Side-chain swaps in a nanobody against a phage tail terminator-like protein

The target was a phage tail terminator-like protein from Brevundimonas.

Target sequence: MQKVTDALLSRVGSLVLSPALPVAYPGLSFTPPAGGKYLTAEVFYNAPRWEGATSGRMDQGLLQITVVWPKGVATIQPITVADAVRSHFAKGTELFSNGRKVTVSQEPRIATPLIEDSRTLVPVTIPWVSA

Starting nanobody, numbered sequentially rather than by an antibody scheme: QVQLVESVGGLVQPGDSLRLSCAASGPNFESYPVAWFRQVPGKEREFVSHIEVFGATKYADSVEGRFTISRDSAKRTVYLQMNTLAPEDTAAYYCAAASTVGEDYTLPEALDSWGQGTLVTVSS

Here is the predicted structure of the unmutated complex.
Amino acid sequence: MQKVTDALLSRVGSLVLSPALPVAYPGLSFTPPAGGKYLTAEVFYNAPRWEGATSGRMDQGLLQITVVWPKGVATIQPITVADAVRSHFAKGTELFSNGRKVTVSQEPRIATPLIEDSRTLVPVTIPWVSA
Amino acid sequence: QVQLVESVGGLVQPGDSLRLSCAASGPNFESYPVAWFRQVPGKEREFVSHIEVFGATKYADSVEGRFTISRDSAKRTVYLQMNTLAPEDTAAYYCAAASTVGEDYTLPEALDSWGQGTLVTVSS
Repeated sequence: MQKVTDALLSRVGSLVLSPALPVAYPGLSFTPPAGGKYLTAEVFYNAPRWEGATSGRMDQGLLQITVVWPKGVATIQPITVADAVRSHFAKGTELFSNGRKVTVSQEPRIATPLIEDSRTLVPVTIPWVSA
Repeated sequence: QVQLVESVGGLVQPGDSLRLSCAASGPNFESYPVAWFRQVPGKEREFVSHIEVFGATKYADSVEGRFTISRDSAKRTVYLQMNTLAPEDTAAYYCAAASTVGEDYTLPEALDSWGQGTLVTVSS
């Protein structure tokens, strides 16, 4: 599981975005920047799948990247960032960490923006599997 | 804003090893890529190495195999282990951090926080 998280979060670190953005990584302290533009990343582990009764174990889960943007700015901006995140994690992308392979198993899903009092959130959900 | 402080450098002999550390105070350092640069007076800053939060390290060709970058997030510190030092490694060494991802950290303009620098002298 550590290798899966390392592979996914390393891939987050290679996102080339316009504008360039900071990332709040899971387990690390983070204070939002003054401009209010950043990503959060979180890895979720689901119950493993089994290809046979006692064999063929496959780990699975989600990487959620949320685009955080200040309220009062055109929503096309954070949606455009979300689209770049989706493209960076296209279905079939293979990632490696210390001999462990992680594959993006489905096209990432961009959720409807969530409007909060001071910010807009655009979640991007990226399903993954690892054997 | 992140503030960075390099350890004291030193005067060493060719072939010696030296480890520099870069200690951070302020927010978000654990989530920042960090790079080492060096500068000889009269020349531009030269990339030495960088380390990402979760991932790859990179080294300038001139130091690869001799220098190792590492980080200890719990101590909020990045290290540069310099082995097999030679006179051409004499320079002021700077640590720097970037608040954003996906930049080319071999370029000084990608780094938005810089330490004061520390002098490493390798005698000839």

All structures and changes in binding described here were computed predictions, and none was checked by experiment.

Step 1. The double swap S31V/F54M made the nanobody far less likely to bind, by the model. In the starting design, Ser31 in CDR1 lay against target Tyr25, while Phe54 in CDR2 met both that ring and target Leu9. The variant could not be placed reliably on the target, and neither swap could be blamed alone. The starting design remained the parent sequence.

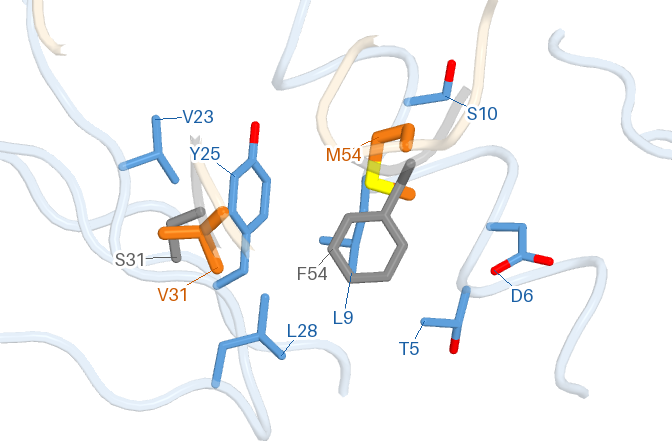
S31V/F54M laid onto the parent's pose near target Leu9, Tyr25 and Leu28, with old side chains in gray, new ones in orange and target residues in blue. Here and below, any dashes link polar atoms that lie close in one sampled model; the text goes by what most predictions agree on, which may be fewer bonds.

Step 2. E30S was predicted to destabilize the complex greatly. Glu30 in CDR1 had rested against target Leu28, and with serine there the model found no dependable binding arrangement. The shorter side chain may have given up that packing, although this contact alone hardly explained so large an effect.

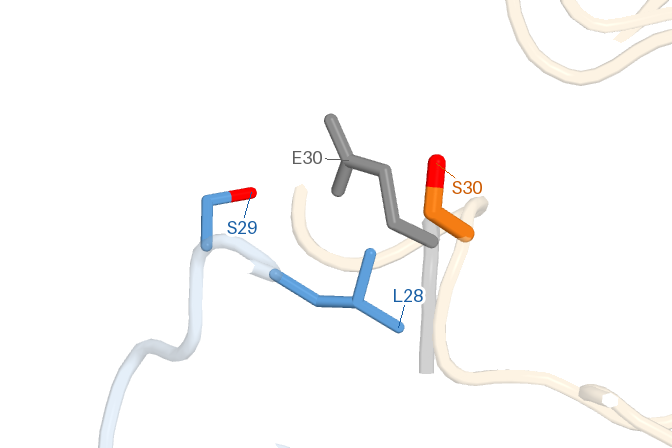
E30S beside target Leu28 and Ser29.

Step 3. G55P was inferior by the score and was dropped. Neither glycine nor proline at this CDR2 position kept a lasting contact with the target, and nanobody Glu30 even gained a hydrogen bond to target Ser29. The contacts did not explain the decline, but proline may have restricted a backbone shape open to glycine.

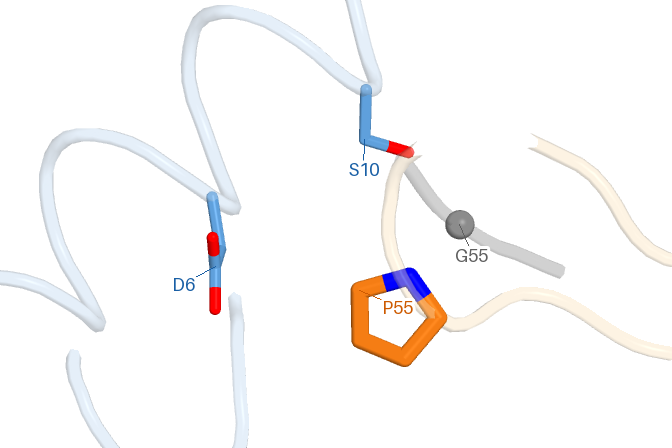
G55P with target Asp6 and Ser10.

Step 4. S31N was predicted to stabilize the complex, and the variant became the parent sequence. Serine had only packed against target Tyr25. Asparagine kept that contact, reached target Leu28 and formed hydrogen bonds to the target backbone at Tyr25 and Ser29. Its amide, which can both donate and accept hydrogen bonds, probably reached main-chain groups too distant for serine.

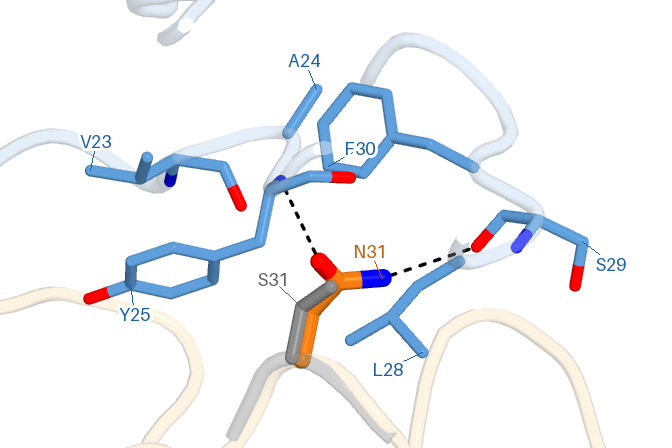
S31N among target Tyr25, Leu28 and Ser29.

Step 5. With G55S, the nanobody was much less likely to bind, by the model. In the new parent, Gly55 grazed target Asp6 and Ser10. Serine gained a hydrogen bond to Asp6, but the backbone of nanobody Phe54 lost its bond to Ser10. Together with the proline result, this suggested that the loop needed glycine's small size or flexibility more than another polar contact.

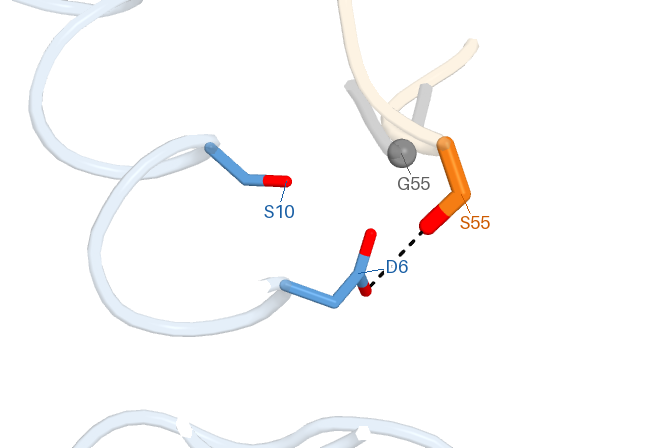
G55S next to target Asp6 and Ser10.

Step 6. F54Y/S99L was far inferior by the score. Phe54 had packed against target Leu9 and Tyr25, with its backbone bonded to Ser10, while Ser99 in CDR3 only brushed target Leu21 and Pro22. No trustworthy complex emerged for the variant. A hydroxyl on a largely nonpolar patch could have been costly, as could leucine's bulk, but the two effects were not separated.

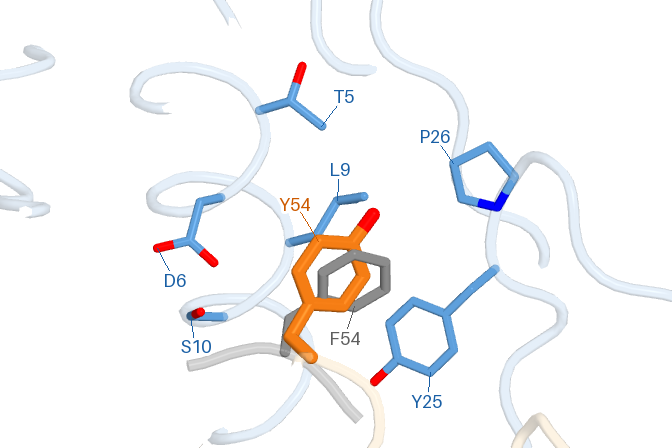
F54Y near target Leu9, Ser10 and Tyr25.

Step 7. G102K made binding more likely, by the model, and entered the parent sequence. Gly102 in CDR3 had formed backbone-to-backbone hydrogen bonds with target Gly13 and Leu15, and lysine kept only the first. Elsewhere, nanobody Glu52 gained a hydrogen bond to target Ser10, and nanobody Thr100 and Val101 gained packing against target Pro22 and Leu15, respectively. Nanobody Glu30 lost its contact with target Leu28, and nanobody Phe54 its backbone bond to Ser10. The benefit thus seemed to come from a resettling of the interface, since no salt bridge appeared.

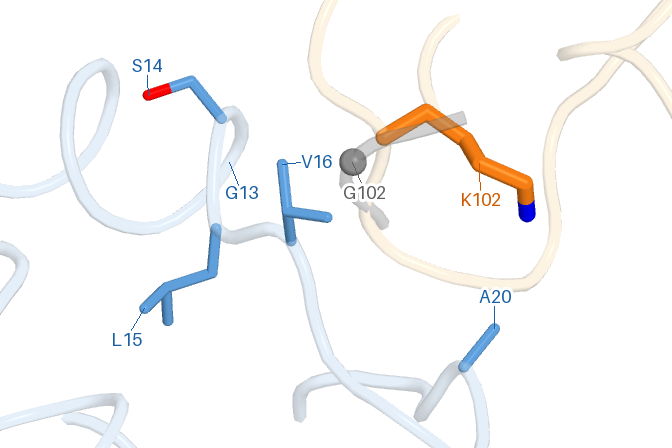
G102K with target Gly13, Ser14 and Leu15.

Step 8. L111F left the design about level with its parent by the score, and it was not kept. Neither leucine nor phenylalanine at this CDR3 position touched the target consistently, so the aromatic ring presumably had little to add.

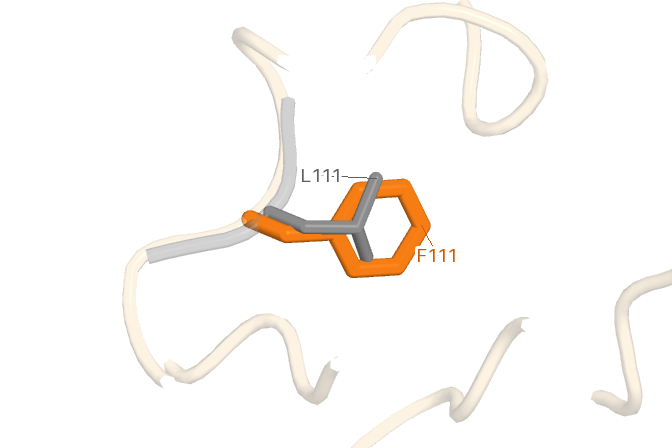
L111F, with no target residue close enough to be drawn.

Step 9. A56G/E103R was superior by the score, and both swaps joined the parent sequence. Position 56 in CDR2 had no persistent target contact before or after, and Arg103 in CDR3 lay against target Val16 as glutamate had. The contacts therefore left the gain unexplained. Added flexibility in CDR2 or the charge reversal in CDR3 might have helped, but neither was tested alone.

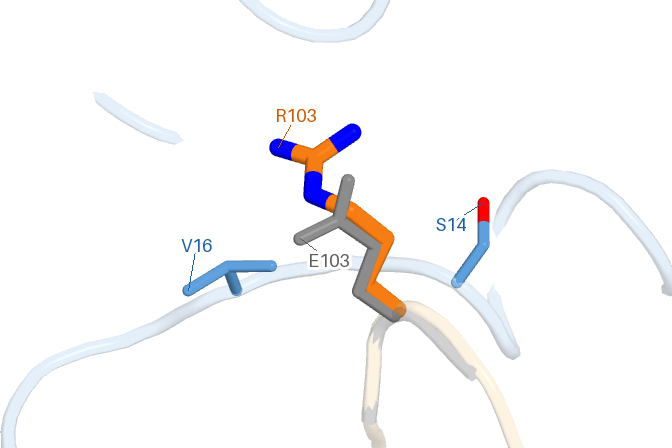
E103R beside target Ser14 and Val16.

Step 10. N31K was predicted to destabilize the complex severely. Asn31 had bonded to the target backbone at Tyr25 and Ser29 while packing against Tyr25 and Leu28, whereas the lysine variant had no convincing placement. A longer, charged side chain that cannot accept hydrogen bonds was probably a poor substitute for the compact amide.

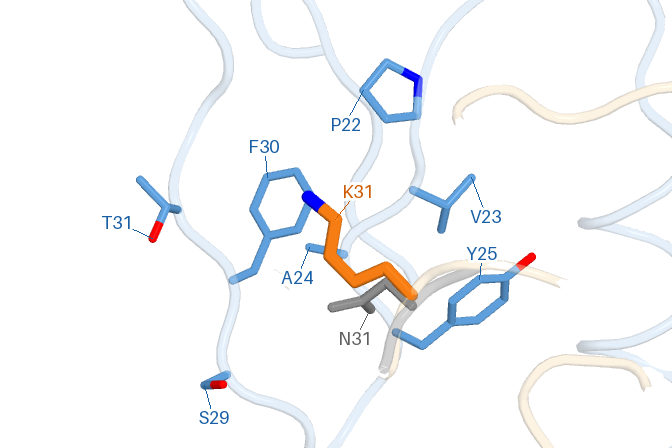
N31K laid onto the parent's pose near target Tyr25, Ser29 and Phe30.

Step 11. After V101A, binding was far less likely, by the model. Val101 had sat against target Gly13, Leu15 and Val23, with a main-chain hydrogen bond to the backbone of target Leu21. Alanine retained the Gly13 and Leu15 contacts but lost Val23 and the hydrogen bond, and nanobody Tyr105 no longer packed against Gly13. Valine's two extra methyl groups apparently filled a nonpolar hollow and helped to seat the loop.

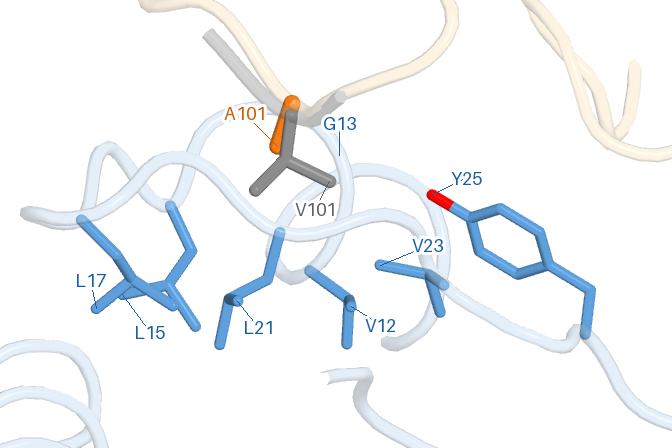
V101A among target Gly13, Leu15, Leu21 and Val23.

Step 12. V53E proved greatly inferior by the score. Val53 in CDR2 had leaned on target Tyr25, and the glutamate variant could not be positioned with confidence. Pressing a carboxylate against an aromatic ring would strip it of water without supplying a countercharge, a plausible reason for the loss.

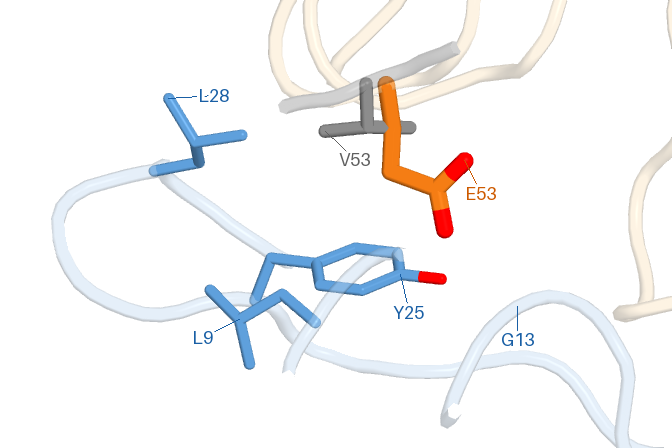
V53E laid onto the parent's pose near target Leu9, Tyr25 and Leu28.

Step 13. For V53S/R103P, the prediction was a strong destabilization of the complex. Where Val53 had packed against target Tyr25, serine only skimmed Tyr25 and Leu28. Pro103 preserved arginine's contact with target Val16. The visible loss was therefore at position 53, although proline might also have strained CDR3, and the cause remained uncertain.

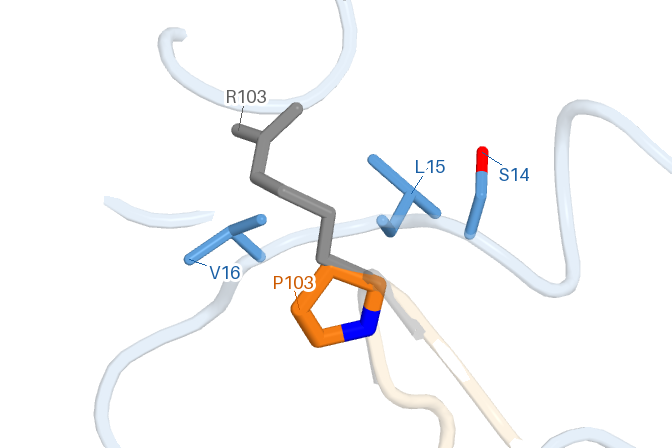
R103P with target Ser14, Leu15 and Val16.

Step 14. T100D left the nanobody much less likely to bind, by the model. Thr100 had lain along target Ala20, Leu21 and Pro22, and with aspartate no reliable binding mode was found. This nonpolar stretch probably suited a neutral side chain bearing a methyl group better than a negative charge.

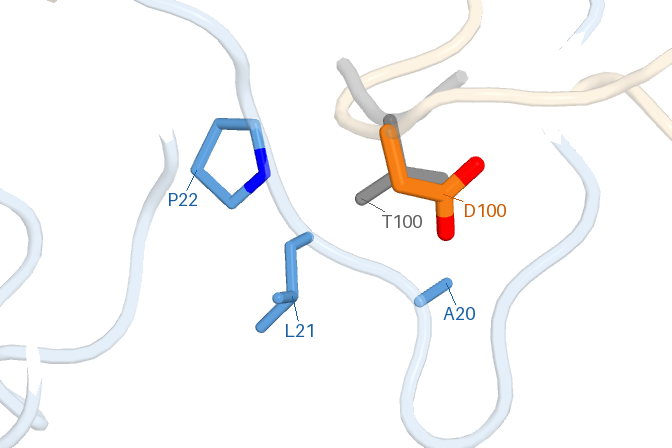
T100D alongside target Ala20, Leu21 and Pro22.

Step 15. K102V was far inferior to its parent by the score. The backbone hydrogen bond from Lys102 to target Gly13 disappeared, leaving valine in only glancing contact with target Gly13, Ser14 and Leu15. Because glycine and lysine had both supported that bond, valine's branching close to the main chain may have disfavored the required loop shape.

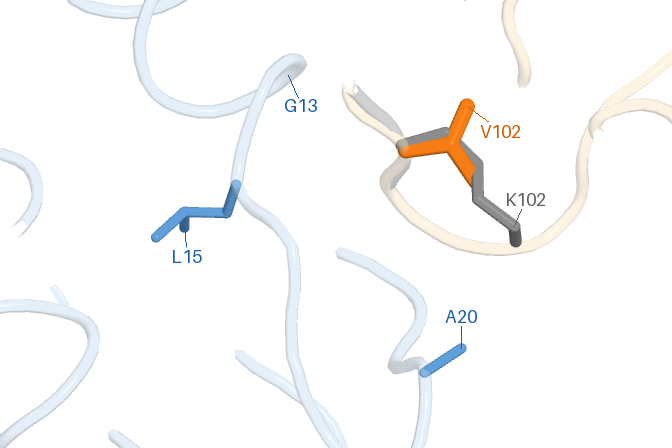
K102V near target Gly13, Leu15 and Ala20.

Step 16. N28Q/N31W was predicted to destabilize the complex sharply. Asn28 in CDR1 had packed against target Phe30 and Thr31 and bonded to the Thr31 backbone, while nanobody Asn31 held the target backbone at Tyr25 and Ser29. The model could not settle on a pose for the variant. Glutamine may have overshot its partner, or tryptophan may have been too bulky, but the paired swaps did not show which mattered.

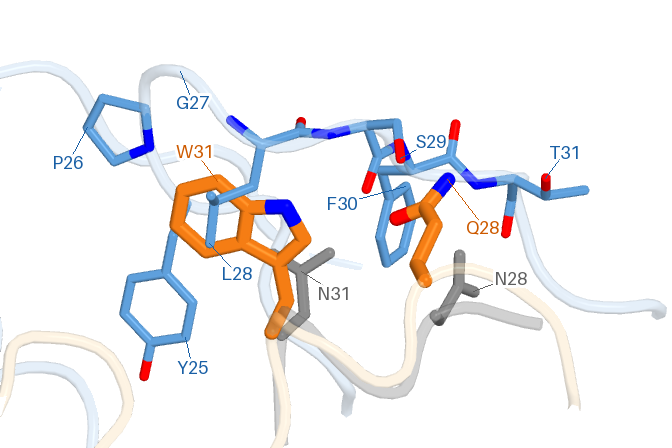
N28Q/N31W laid onto the parent's pose near target Tyr25, Ser29, Phe30 and Thr31.

The best design was the parent sequence established in step 9, carrying S31N/A56G/G102K/E103R. It was far superior to the starting nanobody by the score, and its interface was predicted with confidence.

Final sequence: QVQLVESVGGLVQPGDSLRLSCAASGPNFENYPVAWFRQVPGKEREFVSHIEVFGGTKYADSVEGRFTISRDSAKRTVYLQMNTLAPEDTAAYYCAAASTVKRDYTLPEALDSWGQGTLVTVSS

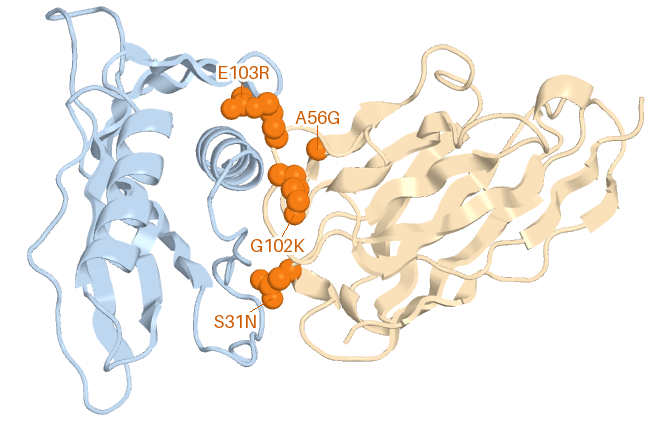
The whole final complex, with the target in pale blue, the nanobody in pale orange and side chains that differ from the start as orange spheres.

The predictions favored a binder that combined hydrogen bonds to the target's backbone with snug nonpolar packing. In CDR1, this meant compact amides at Asn28 and Asn31, facing the target loop from Tyr25 to Thr31, with the clearest evidence at position 31. In CDR2, it meant hydrophobic Val53 and Phe54 on target Tyr25, with Phe54 also reaching target Thr5 and Leu9, and nanobody Glu52 bonded to target Ser10.

In CDR3, the model preferred neutral Thr100 along target Ala20 to Pro22, and valine's bulk at position 101 against target Gly13, Leu15 and Val23. Lysine was the best residue tried at 102, where it joined nanobody Tyr105 in hydrogen bonding to the backbone of target Gly13. Nanobody Arg103, lying on target Val16, was favored only as a pair with nanobody Gly56.

The predictions argued against lysine at nanobody position 31, acidic residues at 53 or 100, shorter side chains at 30 or 101, a branched residue such as valine at 102, and replacing Gly55.